An arginine stands out on one loop of the target, a PA14 domain protein from Roseobacteraceae. With nearby lysines it forms a positive patch, while glutamates on the strands make another part of the site negative. A 65-residue minibinder is modelled across both.

Target sequence: MKSFFAKGLAALSLMVAGAVSAAEIEVSPANPQPSGLKSGLKVSYYTGERSVRTVSNAKQRLSKAKPGTPLSGFNYPDKGRGAEVLTSGLAELVVADISGYIKFPAAGTYDLEFFSNDGSEIWIDGKQVAKLNGISPCASAGRPKIKVPSAGWYDFKAVYFQKEGTACLESEWKAPGGKRQLIPNSAFGYK

Starting binder: MTLKFVGSEKLEDTRYTRDNMSDASEVRQLRRELAEEYGIDPDDMLMSLREDDDGNYWVLFYIEV

Predicted structure:
């Protein structure tokens, strides 16, 4: 038994009307808004352990992490074997606890993308926006859509780990009406 | 649709495949540079993976003209 002429037409209309932006993550700005921020991001490092292979492993070591030289932003591309991991002074066995703020210049929906080698987990306004949970070459940790209600500073946190070989930790966004680009260092700040 | 070849980049890390070749730092850097040169969004840059006669892998970049 088939009424597929009506159902086919209705199904096509329904599919078009059924499109949703369920992938968007709504965030709230820091309240109060911070002022007088230093450029970049705070970092603390835990180093020298070969058993860190997941984000959970990394998180279990954060209480032992010690302050390091702040990051200039969230753009540390793969520079080959033997290159320094972030600002750690080491080429391997690095766990990083990263914190500060990200500035969105305008309200709207931003398409973000984060990349890590090895793993990472990233939060904006305490909400997870990306995760790469394992040993990996420089690879996408996720491409979230972030709904930003107002221009200003938003809480930013990340956990990163690298075991050996090469390393990367990078970020890109496509601002409303814009083209995909690196998130500039000036978009990051810390107290 | 007509495609114009605009550049290439060698993949040094052998762990990349056709599914994730666009994630490599060197690939994304060149993609952004070429996209800026031609005035397009990097998301509109087209790519393919090729193997040369020595077994090296390359990402080839194209734009639609």
């Amino acid at each position: 038994m088939k009424s597929f002429f009506a159902k086919g037409l209705a199904a096509l209309s329904l599919m078009v009307a059924g499109a949703v932006s369920a992938a968007e993550i709504e965030v709230s700005p820091a309240n109060p808004q911070p002022s007088g921020l230093k450029s970049g991001l705070k970092v603390s490092y835990y180093t020298g352990e070969r058993s860190v292979r997941t984000v959970s492993n990394a998180k279990q070591r954060l209480s032992k992490a010690k302050p390091g030289t702040p990051l200039s932003g969230f753009n540390y591309p793969d520079k080959g074997r033997g290159a320094e991991v972030l600002t750690s002074g080491l080429a391997e066995l690095v766990v990083a606890d990263i914190s500060g703020y990200i500035k969105f210049p305008a309200a709207g929906t931003y398409d973000l993308e984060f990349f890590s080698n090895d793993g990472s987990e990233i939060w904006i306004d305490g909400k997870q926006v990306a995760k790469l949970n394992g040993i990996s070459p420089c690879a996408s940790a996720g491409r979230p859509k972030i709904k930003v209600p107002s221009a200003g500073w938003y809480d930013f946190k990340a956990v990163y780990f690298q075991k050996e070989g090469t390393a990367c930790l990078e970020s890109e966004w496509k601002a409303p009406g814009g083209k995909r680009q690196l998130i500039p260092n000036s978009a990051f700040g810390y107290k | 649709m007509t495609l114009k070849f605009v550049g290439s980049e060698k993949l040094e890390d052998t762990r990349y495949t056709r599914d994730n070749m666009s994630d490599a730092s060197e690939v994304r850097q060149l993609r952004r540079e070429l996209a800026e040169e031609y005035g397009i969004d990097p998301d509109d840059m087209l790519m393919s993976l090729r193997e040369d006669d020595d077994g090296n892998y390359w990402v080839l970049f194209y734009i639609e003209v």

Every structure and every change in binding described here comes from calculation, not experiment. Each mutant is made from, and compared with, the best design so far, called the template. All mutations are in the binder.

Problem: What does D23T+S25I+R28V+D41E do to the starting design?

Solution: It is predicted to impair binding greatly, and no reliable pose emerges. In the template, the binder's loop residue Asp23 hydrogen-bonds to the backbone of target Ser140. On its first helix, Ser25 hydrogen-bonds to target Asp78 and Glu170, and Arg28 forms salt bridges with Glu170 and Glu172. Binder Asp41, in a loop, pairs with target Lys174. Isoleucine and valine cannot supply such polar side-chain bonds, though no mutation can be blamed individually.

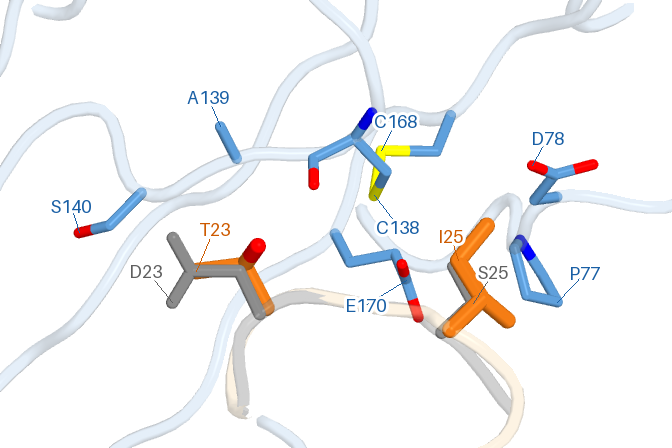
D23T and S25I near target Pro77, Asp78, Ser140 and Glu170, with old side chains gray, new ones orange and target residues blue. Throughout, dashed lines are the polar contacts of just the one model drawn; a bond that most other predictions lack is treated as absent in the text.

Problem: How does R15W+D41P fare?

Solution: The predicted loss is large, again without a dependable pose. The binder's loop residue Arg15 lies against target Pro137, where tryptophan may be too bulky. Proline at 41 removes the charge that pairs with target Lys174 and constrains the backbone. Either could be responsible.

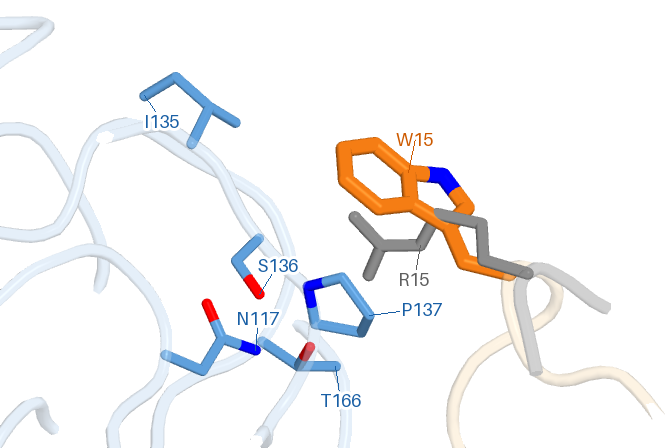
R15W beside target Asn117, Pro137 and Thr166.

Problem: What follows from D13N+R32K+I40F+P42K?

Solution: The calculation strongly disfavors it and cannot place the binder with confidence. Binder Asp13 and Ile40 only graze the target, but helical Arg32 pairs with target Glu172 and rests on Leu182, and binder Pro42 sits against target Arg180. Lysine at 32 may lack arginine's reach, and lysine at 42 would bring positive charge to a positive patch.

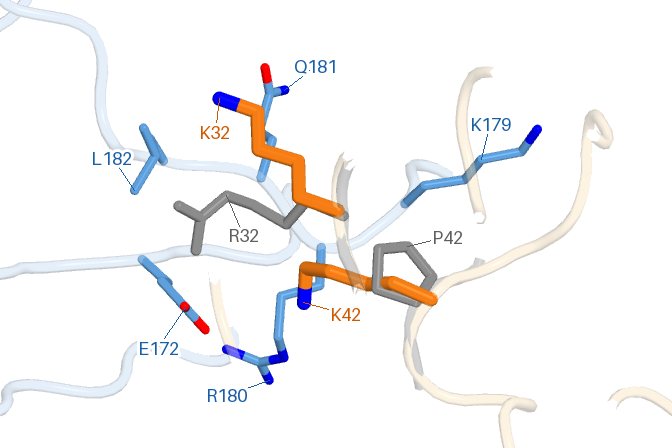
R32K and P42K near target Glu172, Arg180 and Leu182.

Problem: What happens when R50E reverses a charge on the binder's second strand?

Solution: It is predicted to improve binding. Arg50 has no lasting target contact, whereas Glu50 rests against target Phe4 in a shifted pose. No salt bridge appears, so the benefit may come from that packing or from the repositioning. R50E enters the template.

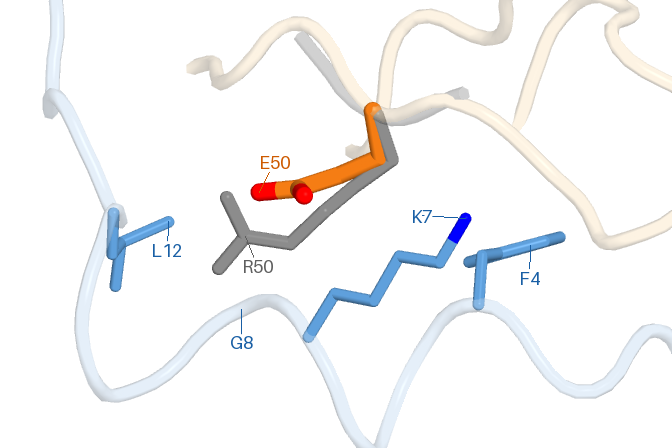
R50E near target Phe4, Lys7 and Leu12.

Problem: What about the same swap in a loop, R18E?

Solution: Predicted binding is essentially unchanged. Binder Arg18 just brushes target Ala11 and Met15, and Glu18 makes no persistent contact, so charge seems to matter little here. The template stays.

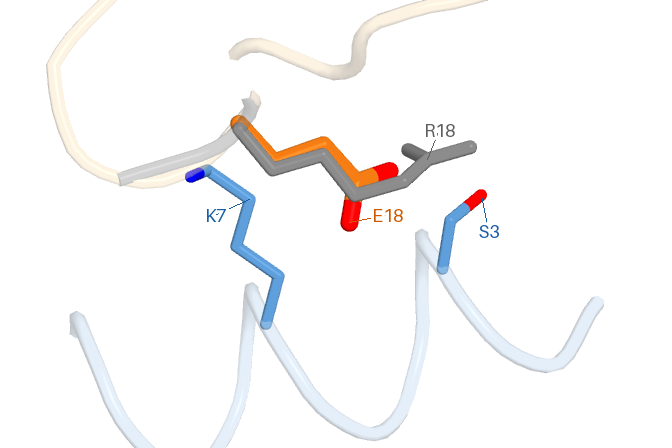
R18E with target Ser3 and Lys7.

Problem: How does R15D+E50F compare with the template?

Solution: It is expected to hurt badly. Binder Asp15 loses arginine's contact with target Pro137, and Phe50 fails to keep glutamate's contact with target Phe4, although two aromatic rings might seem natural partners. The pose moves: binder Tyr16 trades target Cys138 for Ala139, and binder Asp23 leaves target Phe115. The two mutations' shares cannot be separated.

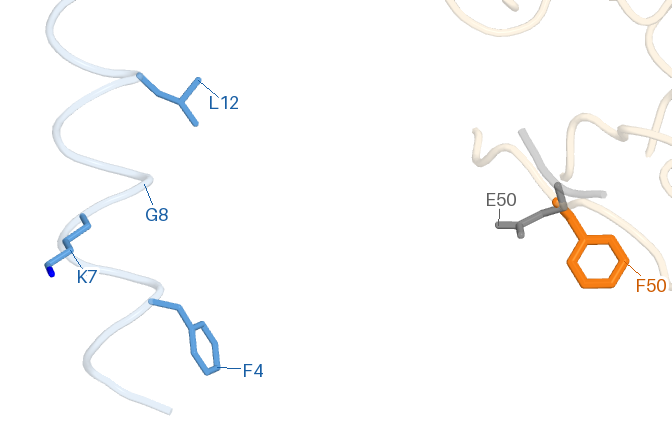
E50F near target Phe4, Lys7 and Leu12.

Problem: What is the effect of R28V+I40V+E51L+D52E?

Solution: A large loss is predicted, with no trustworthy pose. Binder Ile40 makes only glancing contact, as do Glu51 and Asp52 on the second strand. Arg28 is the likeliest explanation, since a short, neutral valine can neither pair with target Glu170 and Glu172 nor easily reach Phe115.

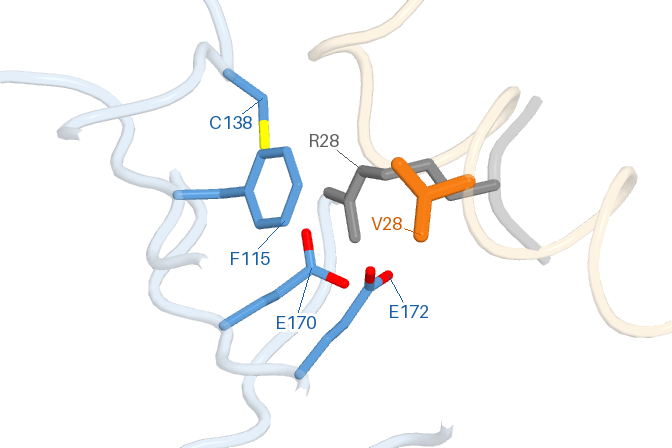
R28V facing target Phe115, Glu170 and Glu172.

Problem: Where does R28K+D41N lead?

Solution: This pair is heavily disfavored by the calculation, and its placement is uncertain. Lysine keeps the charge of binder Arg28 but lacks the broad guanidinium group that spans target Glu170 and Glu172. Asparagine keeps the shape of binder Asp41 but lacks the charge for target Lys174. At least one of these modest differences appears to matter.

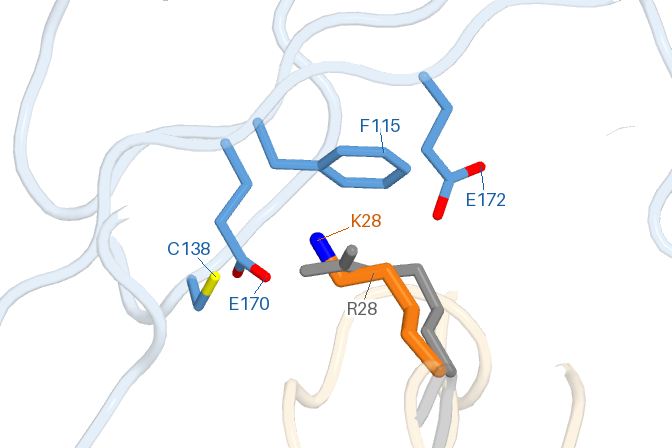
R28K facing target Phe115, Glu170 and Glu172.

Problem: What comes of F5Y+Y38H?

Solution: The result is a predicted gain, which the contacts do not explain. On the first strand, the binder's Phe5 touches the target's own Phe5, but tyrosine does not hold that contact. Helical position 38 has no regular partner before or after, and binder Glu26 even approaches the like-charged target Asp78. Both mutations join R50E in the template.

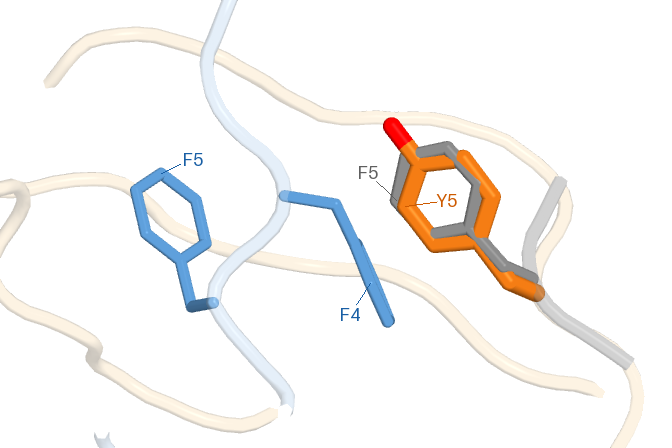
F5Y beside target Phe4 and Phe5.

Problem: What does T2V do?

Solution: It makes no appreciable difference to predicted binding. Neither threonine nor the similarly shaped valine engages the target from this spot near the binder's N terminus. The mutation is not kept.

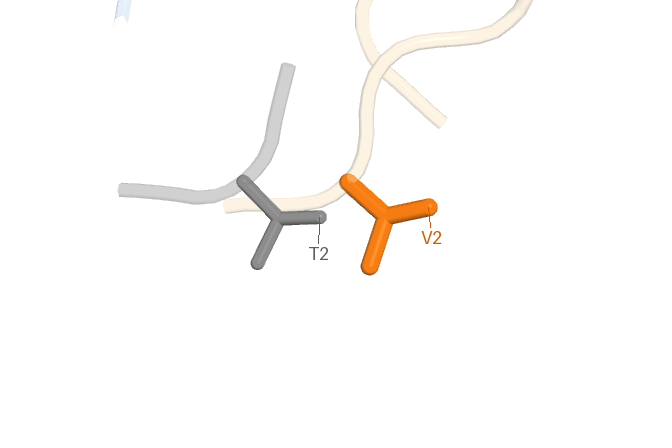
T2V, with no target residue near enough to be drawn.

Problem: How does D41T fare on its own?

Solution: It is predicted to impair binding severely. Binder Asp41 pairs with target Lys174, lies against Lys179 and hydrogen-bonds to the backbone of Arg180, whereas Thr41 merely skims Lys179. As the pose shifts, its neighbors suffer too: Gly39 loses its hydrogen bond to target Lys179, Pro42 its contact with Arg180, and Asp43 its salt bridge to Arg143. The aspartate thus seems to anchor the whole loop. The earlier mutants with glutamate, proline or asparagine here fit a need for both negative charge and short length, although each has other mutations.

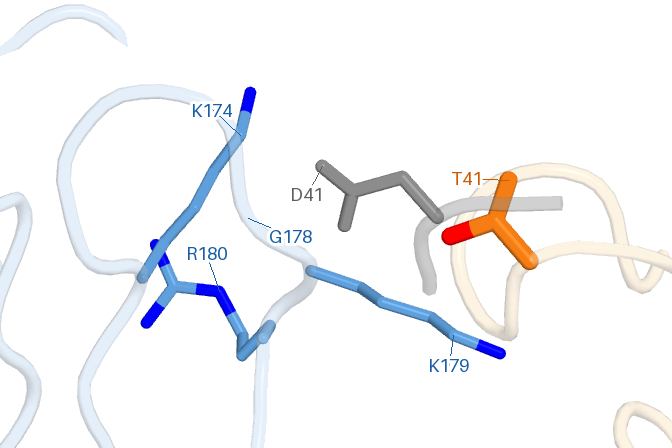
D41T beside target Lys174, Lys179 and Arg180.

Problem: What is expected of Y16W+D19E+M21F+M47Q?

Solution: Computed binding stays about level, so the template is retained. Binder Trp16 gives up tyrosine's contacts with target Pro137 and Cys138, and loop positions 19 and 21 lose their faint contact with target Met15. On the second strand, Gln47 loses methionine's backbone hydrogen bond to Met15 and only brushes that stretch. Binder Asn20 gains contact with target Ala139, which may compensate, or the lost contacts may be worth little.

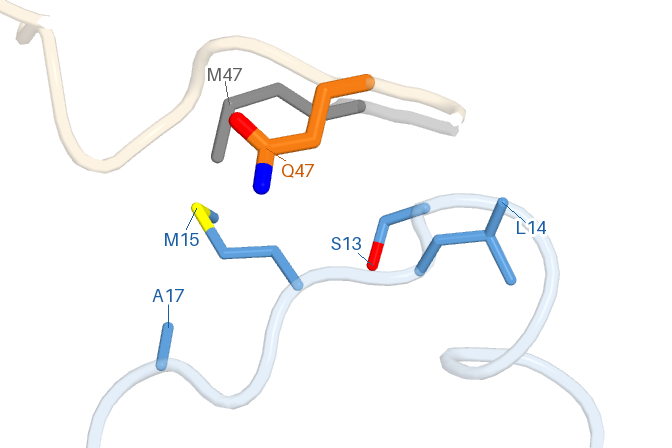
M47Q along target Ser13, Leu14, Met15 and Ala17.

Problem: What does D23N+R31H+L49A+E51K bring?

Solution: It brings a steep predicted loss. Binder Asn23 keeps contact with target Ala139 and removes a like charge near Glu113, but loses its hold on Ser140. Helical Arg31 and strand residue Leu49 have only light contacts, which vanish, and position 51 has no stable one either way. The pose shifts, and binder Tyr16 no longer rests on target Cys138. These small changes do not clearly account for so large an effect.

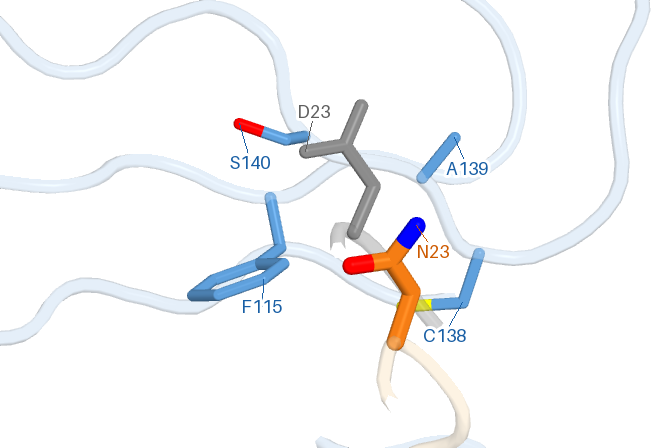
D23N near target Phe115, Ala139 and Ser140.

Problem: How does R18A+A24N+L30K+I40V turn out?

Solution: It is expected to help. Binder loop positions 18 and 24 shed slight contacts, helical position 30 stays clear of the target, and Val40 grazes target Lys179 as isoleucine does. In a shifted pose, binder Arg15 gains a salt bridge with target Asp78. This may outweigh binder Asp23 leaving target Ser140 and binder Tyr16 no longer packing against target Cys138. No single mutation can be credited, and all four pass into the template.

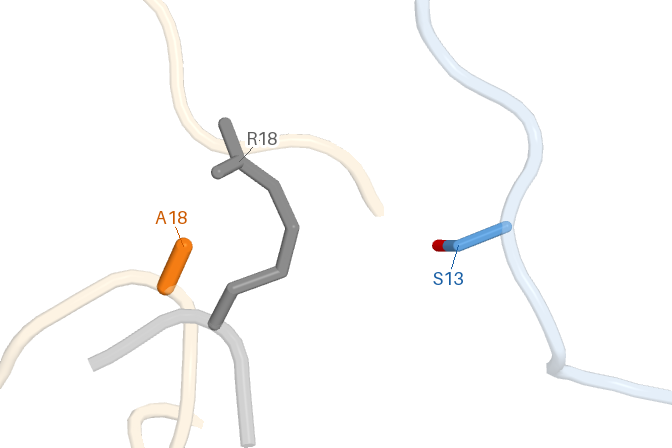
R18A near target Ser13.

Problem: What happens when D23G removes a side chain?

Solution: The calculation shows no real change. Binder Asp23 now rests on target Ala139 near the like-charged Glu113, while glycine lightly touches Phe115, Cys138 and Ala139. Lost packing and relieved repulsion may cancel. The template stands.

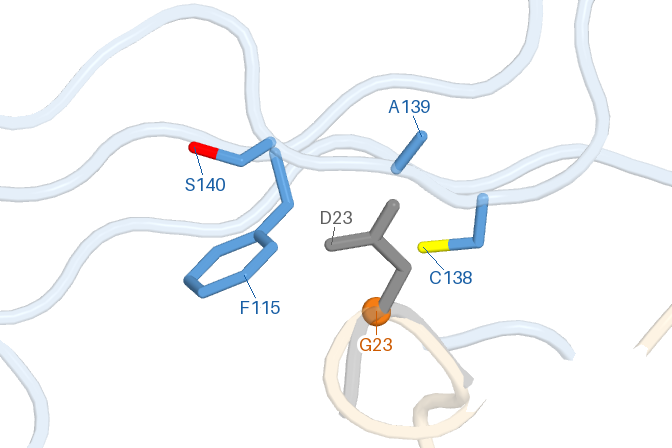
D23G near target Phe115, Cys138, Ala139 and Ser140.

The best design overall carries F5Y+R18A+A24N+L30K+Y38H+I40V+R50E. It is predicted to bind far better than the start, and its interface is modelled with confidence.

Final binder: MTLKYVGSEKLEDTRYTADNMSDNSEVRQKRRELAEEHGVDPDDMLMSLEEDDDGNYWVLFYIEV

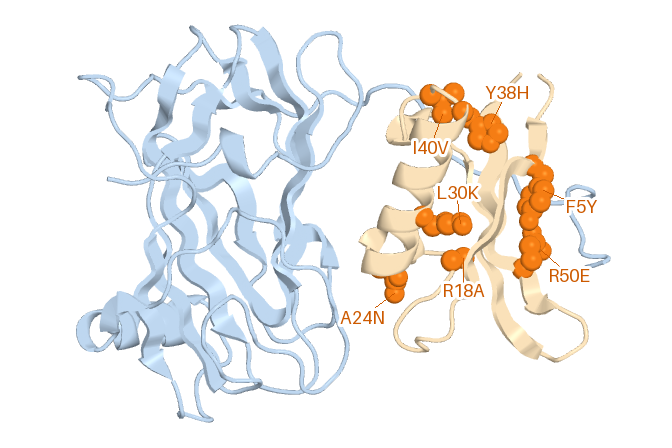
The final complex, with the target pale blue, the binder pale orange and side chains that differ from the start as orange spheres.

The predictions favor a binder that complements both charged patches. The clearest requirement is aspartate at binder position 41, facing target Lys174 and the backbone of Arg180. Beside it, Gly39 and Pro42 fit against the target's loop, and Asp43, never mutated, pairs with target Arg143, Lys174 and Arg180. The acidic patch appears to want arginines at binder positions 28 and 32 for target Glu170 and Glu172, a small hydrogen-bonding serine at 25, and arginine at 15 for target Asp78, though these are only ever changed alongside other residues. Binder Trp58 and Leu60, also untested, give target Phe4 a hydrophobic surface.

The calculations argue against replacing Asp41 and suggest caution in shortening or neutralizing those arginines. Binder positions 2, 18 and, in the final pose, 23 look tolerant. Every predicted gain comes from mutations at the margins of the interface or outside it, with the central salt bridges left intact.